Variants of a minibinder against a zinc ribbon domain-containing protein

The target is a zinc ribbon domain-containing protein from Streptomycetaceae.

Target sequence: MAFAITCPLCRHRIADLSERCPSCGGDLAALAGLVDLADRHFNDAVRAARVGRWNTSAEHLAVTLALNPADAEARQLLTKVRYHQDPKTLPNRLWHKARIRLPYGERLPAQLPREAELRRFLDNAARRLAARRSTGRVP

Starting binder sequence: NLIEELKRDIKNIEEFSPEELIKFKEKLKEVNKKAPPSFDEIFQLLERIINALVLIMRTGDASEETIKEFKEALIKNAEFFVKNVEKALQ

Predicted structure:
Amino acid sequence: MAFAITCPLCRHRIADLSERCPSCGGDLAALAGLVDLADRHFNDAVRAARVGRWNTSAEHLAVTLALNPADAEARQLLTKVRYHQDPKTLPNRLWHKARIRLPYGERLPAQLPREAELRRFLDNAARRLAARRSTGRVP
Amino acid sequence: NLIEELKRDIKNIEEFSPEELIKFKEKLKEVNKKAPPSFDEIFQLLERIINALVLIMRTGDASEETIKEFKEALIKNAEFFVKNVEKALQ
Repeated sequence: MAFAITCPLCRHRIADLSERCPSCGGDLAALAGLVDLADRHFNDAVRAARVGRWNTSAEHLAVTLALNPADAEARQLLTKVRYHQDPKTLPNRLWHKARIRLPYGERLPAQLPREAELRRFLDNAARRLAARRSTGRVP
Repeated sequence: NLIEELKRDIKNIEEFSPEELIKFKEKLKEVNKKAPPSFDEIFQLLERIINALVLIMRTGDASEETIKEFKEALIKNAEFFVKNVEKALQ
């Protein structure tokens, strides 16, 4: 996740926040720590969603989006996660009800297209986060 | 003295109630009014952290570990903000 910010010390626009401002050399470690925190929670949200722990995933995404509301990847995941949290959400309920209502061999696919799309999205997100700077630096 | 109040508040953030966090946010906002515009984005980050923390604490929707992480992030960034705004105003 790229985190763009105007350096509060020298006013230069930073496209990719790091612990030091590339223009003035100012110490931005506190701000860089927010990016690391958001990234850790996003990765945990992906991991939780992959095993169907939708409430846990949404909690992690709340952290990610509180820190970076403009994170399009996190917003997209939250939309999918909230879809699965709502037991009244039609595609999941129809999938389950359709199997019950069609007893003589008419079967829905083992996975709905939205689930396959979600899995691909989660796999892509995990790969991108793994390619970034290491998270989990603990004081 | 608003800056000195903020410095004292930061030392006690771990024990703040939601109401104390809201008062802290308002003090940060008052200080930011006097700060150079370059501090607006970090103030907005601080405001978002505080608002999220207050919501989580009032609803109980997050773990104690998450609350602690938000408080630690708030402390570090509030220290950065106050230190550098004080320097800029000298």

Every structure and effect described here is a computed prediction, not a measurement.

The first mutant changes the binder's third helix with L45->I and I56->F. Predicted binding is stronger than for the starting design, so it becomes the baseline. I45 keeps the leucine's contact with target F3 but not with L34, while F56 reaches target V63 from a position that had no steady partner. Binder F70 also picks up target L67. The added hydrophobic packing may explain the gain, though neither edit is tested alone.

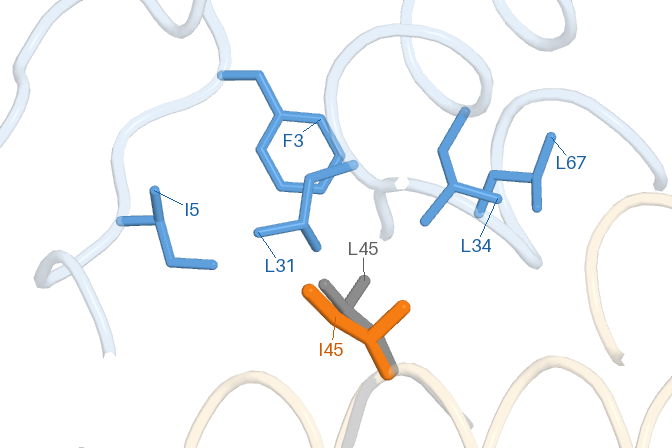
L45->I beside target F3 and L34, with the old side chain in gray, the new one in orange and target residues in blue. Each close-up shows one of several predicted models, with close polar atoms joined by dashes; the description keeps to bonds found in a majority of the models.

With I45->V, R48->P and A52->M, the design scores far below the baseline. V45 trades target F3 for L34, and M52 reaches target V63 and I100. P48 loses the arginine's hydrogen bond to the target A66 backbone and its contact with P69. Proline probably also distorts the third helix, which would fit binder E41 letting go of target I5 and T6.

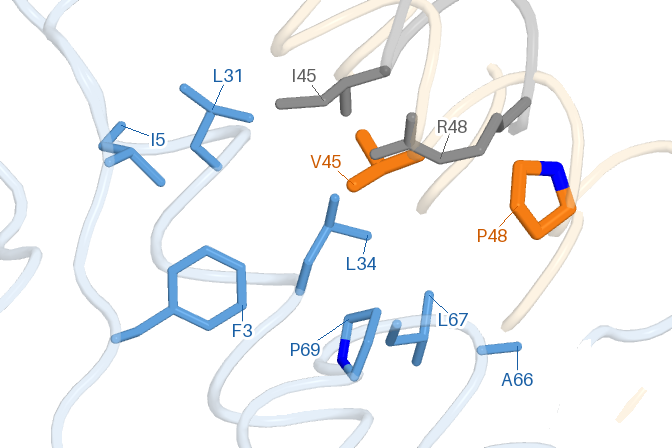
I45->V and R48->P with target F3, L34, A66 and P69.

The mutant carrying I49->Y and N77->Q is predicted to bind far more weakly. In the binder's fourth helix, N77 hydrogen-bonds to the backbone of target A30 and L31, and the longer glutamine misses L31. Y49 stays on target L34 but moves from L67 to A66, and packing on target F3 and L37 is lost elsewhere. The larger side chains may disturb a close fit.

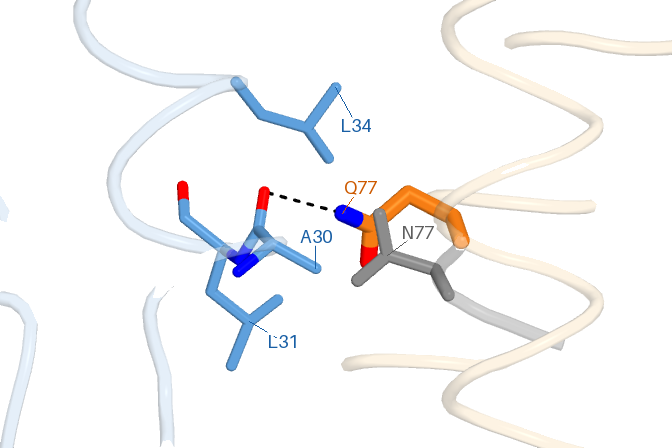
N77->Q next to target A30, L31 and L34.

Combining I42->M, R48->N and E69->V makes the design less likely to bind, by the model. M42 rests on target L31 as the isoleucine did. N48 is apparently too short to bond to the target A66 backbone, and V69 keeps target L37 but cannot form the glutamate's salt bridge to R40 or hydrogen bond to H41. New hydrogen bonds from binder S63 to target E59 do not make up the difference.

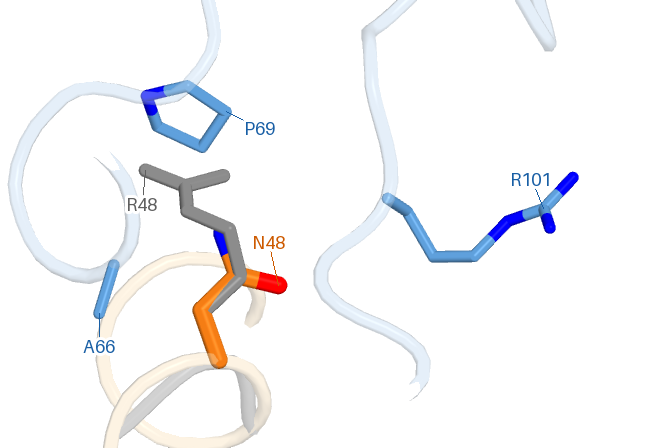
R48->N near target A66 and P69, with the old binder laid onto the new pose.

I42->V with A52->L is predicted to bind more tightly, and both edits join the baseline. The smaller V42 touches target P8 as well as L31. A52 only grazed target A66, whereas L52 lies against target V63. Binder R48 adds packing on target A66, although binder I49 leaves target L34 and binder F70 leaves target L67. Together the edits seem to seat the third helix better on this nonpolar surface.

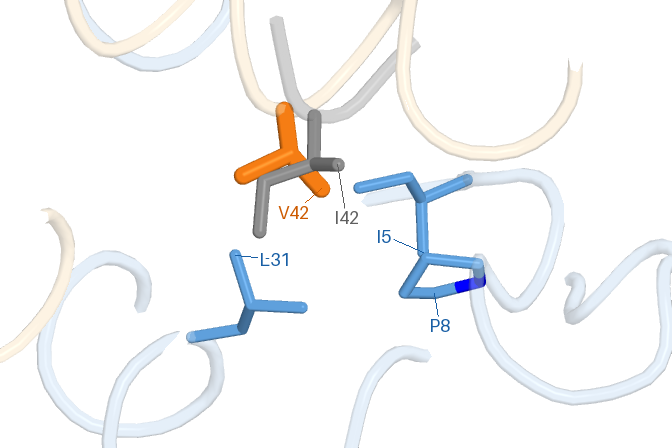
I42->V among target I5, P8 and L31.

For E41->M with F70->W, predicted binding is much weaker. Binder E41 hydrogen-bonds to the backbone and side chain of target T6 and forms a salt bridge with R13. Methionine keeps only the packing on target I5. W70 meets target L37 and V63 just as the phenylalanine did, so the lost polar contacts are the likelier cause, though the bulkier ring may contribute.

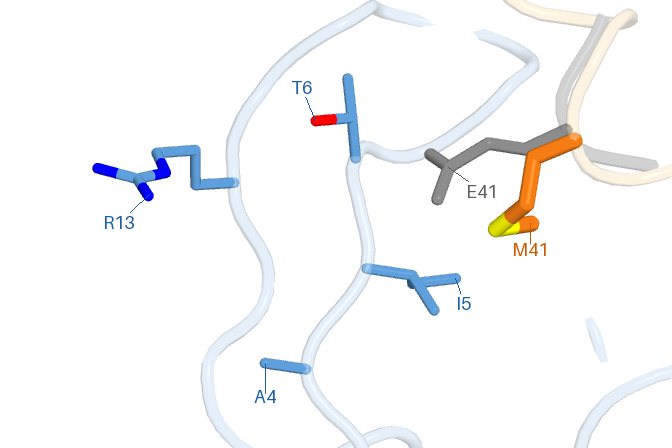
E41->M facing target I5, T6 and R13.

A mutant with F39->I, D61->I and E69->I scores far below the baseline. I39 gives up most of the phenylalanine's contact with target P8, and I69 loses the polar links to target R40 and H41. Binder N84 also comes off target L9. The loop edit at 61 removes a negative charge near target E59, but any relief from repulsion is evidently outweighed.

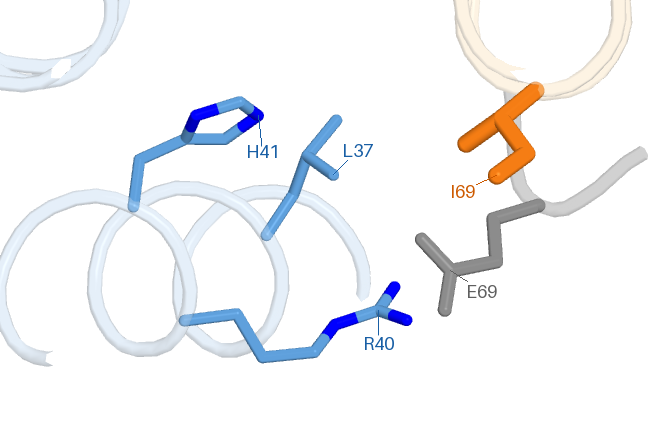
E69->I with target L37, R40 and H41.

F39->W, E69->Y and N77->R together leave the design far less likely to bind, by the model. The binder cannot be placed on the target with confidence, so there are no contacts to explain the result. Each edit enlarges an interface residue, and crowding is a plausible cause.

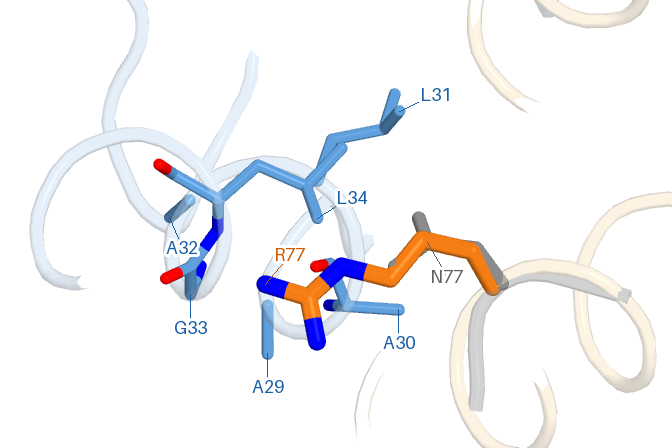
N77->R near target A30, L31 and L34, with the mutant laid onto the earlier design's pose.

With K76->D and F80->R in its fourth helix, the binder is predicted to bind much more weakly. Position 76 hardly reaches target A30 in either form. F80, however, covers a hydrophobic patch formed by target P8, L28, A30 and L31, and arginine abandons it for a salt bridge with target D27. A charge pair appears to be a poor substitute for that packing.

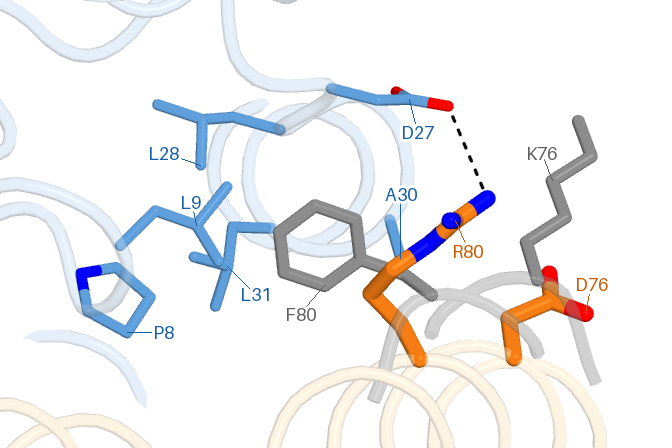
F80->R and K76->D with target P8, D27, L28, A30 and L31.

Pairing E41->S with R48->P makes predicted binding far weaker. S41 retains target I5 and the bond to the T6 backbone, but loses the T6 side chain and R13. Proline again removes the bond to target A66, and binder F56 slips off target V63. Lost polar anchors and a strained helix could both be responsible.

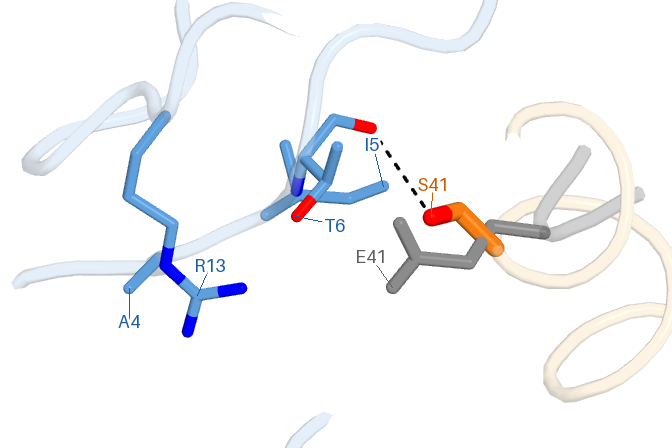
E41->S beside target I5, T6 and R13.

The E41->W and F80->K mutant scores far below the baseline. Lysine, like arginine, leaves the hydrophobic patch to pair with target D27. W41 leaves target T6 and R13 and occupies much of that patch, touching target P8, L9, L28 and L31. The binder shifts, and its S38 loses target P8 and R11. Covering the patch from another position does not seem to replace the original arrangement.

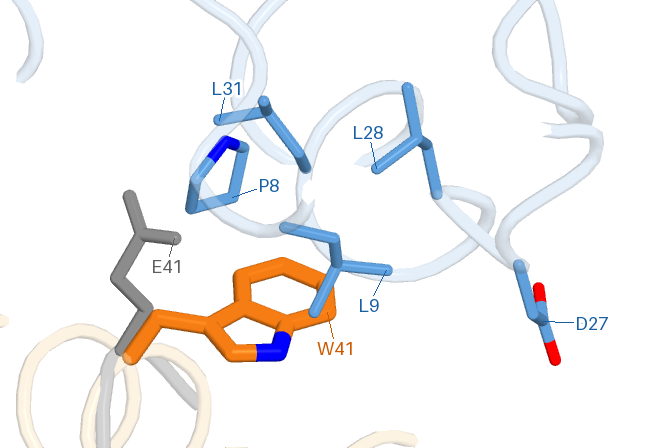
E41->W with target P8, L9, L28 and L31, the old binder laid onto the new pose.

After R48->L, F70->Y and N77->E, the design is much less likely to bind, by the model. No reliable placement emerges, so any explanation rests on chemistry alone. Neither the leucine nor the charged glutamate side chain can donate a hydrogen bond to the target backbone, as arginine and asparagine can.

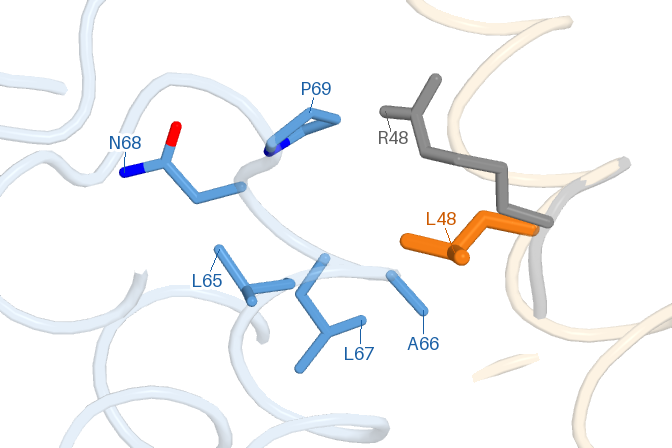
R48->L near target A66, L67 and P69, with the mutant laid onto the earlier design's pose.

P37->W, F39->Y and T66->N score about level with the baseline and are not kept. W37 adds packing on target T6 and R11, Y39 preserves the aromatic contact with target P8, and position 66 still only brushes target H41. The extra contact brings no net benefit in this combination.

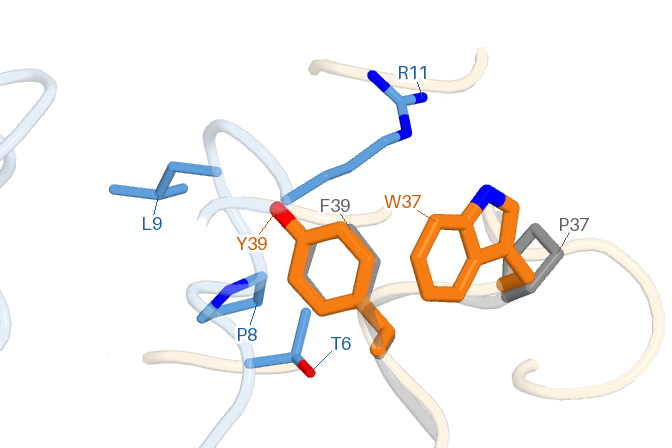
F39->Y and P37->W alongside target T6, P8 and R11.

With E69->T and K76->E, predicted binding is about the same, and the baseline stands. T69 keeps target L37 but loses the salt bridge to R40 and the hydrogen bond to H41. E76 remains at the fringe of target A30, and binder F70 regains target L67. This suggests that the polar contacts of binder E69 are dispensable, and that earlier mutants at 69 may have suffered mainly from their other edits.

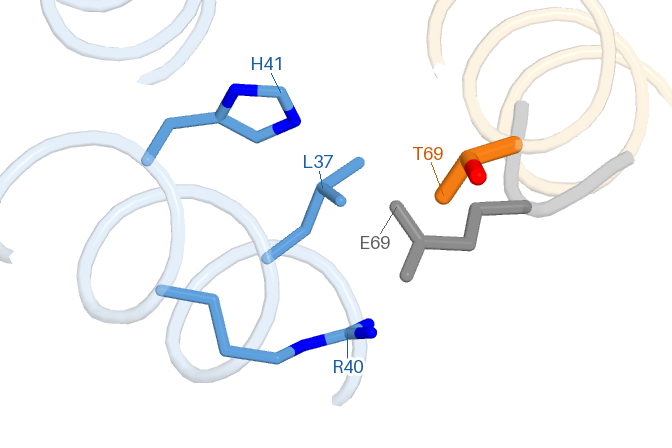
E69->T next to target L37, R40 and H41.

S38->F plus E69->I is predicted to bind more weakly. F38 still lies against target P8 and R11 but lacks the hydroxyl that bonded to the P8 backbone. I69 keeps only target L37, as the tolerated threonine did, which points to the serine as the costlier loss without proving it.

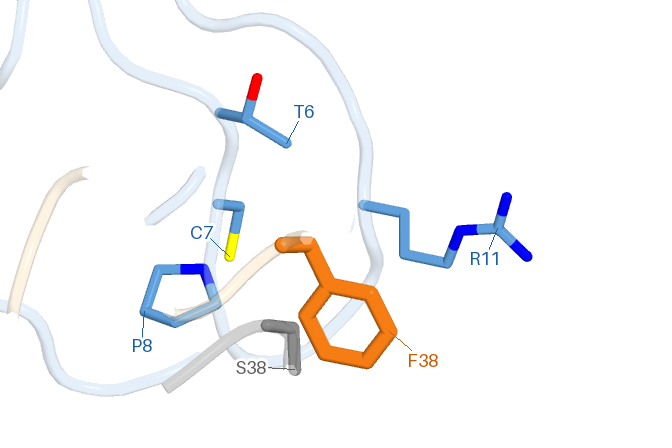
S38->F beside target P8 and R11.

The combination of L52->M and N77->Y scores far below the baseline. M52 moves from target V63 to A62. Y77 still touches target A30, L31 and L34, but bonds to the backbone of L34 in place of A30 and L31, and binder F70 loses target L37. The ring may be too large for a site that suits asparagine.

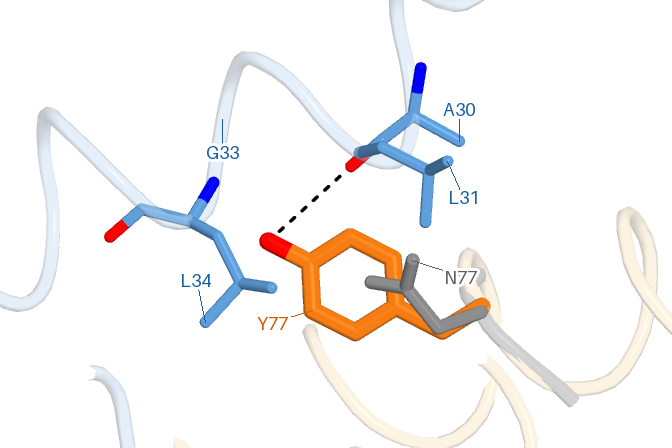
N77->Y with target A30, L31, G33 and L34.

A design with E41->D, L52->F and A73->I is less likely to bind, by the model. The shorter D41 keeps the salt bridge to target R13 and the bond to the T6 backbone, but misses the T6 side chain. F52 turns to target A66 and A98, and I73 packs against target G33 and L34. Binder positions 52 and 56 both lose target V63, which may matter more than the shortened acid.

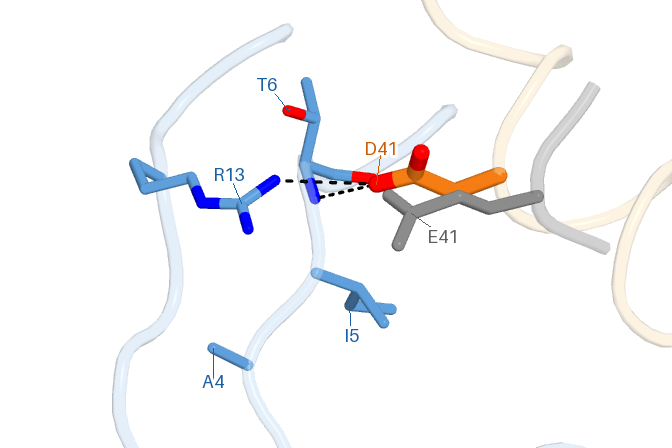
E41->D facing target I5, T6 and R13.

E14->M and F80->W leave predicted binding essentially unchanged, and neither is carried forward. Position 14, in the binder's first helix, has no steady target contact either way. W80 covers the same patch as the phenylalanine, adding target L9 and a hydrogen bond to the D27 backbone, while binder E41 loses its bond to the target T6 side chain. The patch appears to accept either aromatic residue.

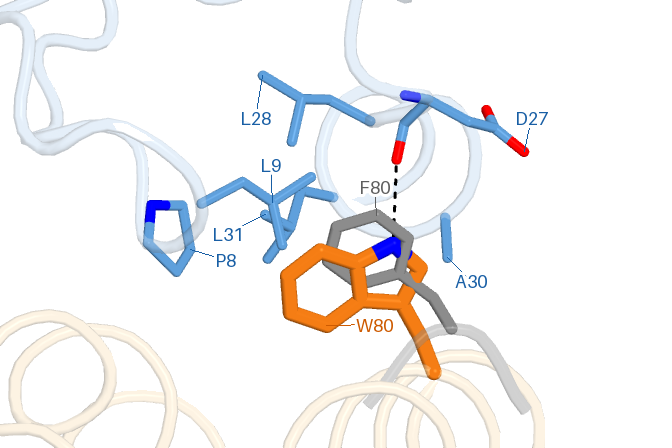
F80->W among target P8, L9, D27, L28, A30 and L31.

The mutant with P37->S, Q44->E and F70->L scores above the baseline and replaces it. S37 hydrogen-bonds to target R11, where proline had no steady contact, and position 44 has no steady partner before or after. The smaller L70 keeps target V63 and releases L37, while binder I45 gains target L34. The new bond and the repacking are both plausible contributors, and their effects cannot be separated.

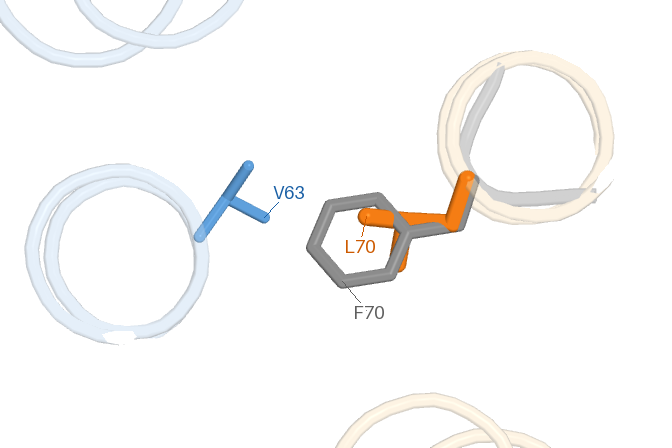
F70->L near target V63, with the old binder laid onto the new pose.

This is the best design of the series, and it is predicted to bind far more tightly than the start. It carries P37->S, I42->V, Q44->E, L45->I, A52->L, I56->F and F70->L.

Final binder sequence: NLIEELKRDIKNIEEFSPEELIKFKEKLKEVNKKAPSSFDEVFEILERIINLLVLFMRTGDASEETIKELKEALIKNAEFFVKNVEKALQ

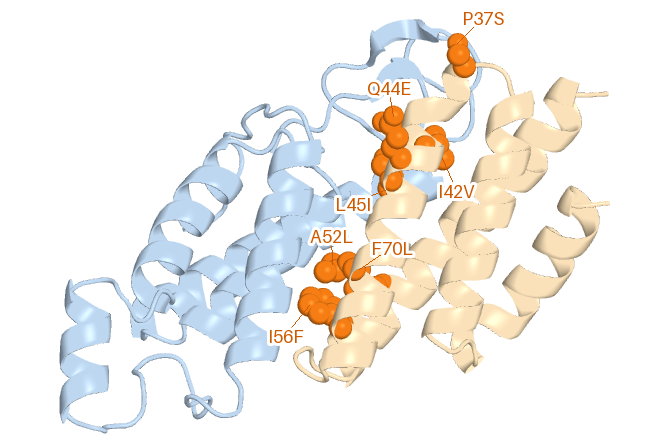
The whole final complex, with the target in pale blue, the binder in pale orange and side chains that differ from the start as orange spheres.

The predictions favor a binder whose third and fourth helices present a hydrophobic face with well-placed polar anchors. Because edits came in groups, each preference is an inference. Binder position 80 wants an aromatic ring, phenylalanine or tryptophan, over target P8, L28 and L31, with another aromatic at 39 against target P8. Moderately sized aliphatic residues at binder 42, 45 and 49 cover target L31, L34 and L67, while binder L52, F56 and L70 gather around target V63.

The favored polar anchors on the binder are E41 for target T6 and R13, S38 for the target P8 backbone, R48 for the target A66 backbone, and N77 for the backbone of target A30 and L31. Serine at binder 37 may help through target R11, whereas the salt bridge from binder E69 looks optional. The predictions argue against proline at 48, a positive charge at 80, loss of the acid at 41, a bulky ring at 38, and side chains larger than asparagine at 77.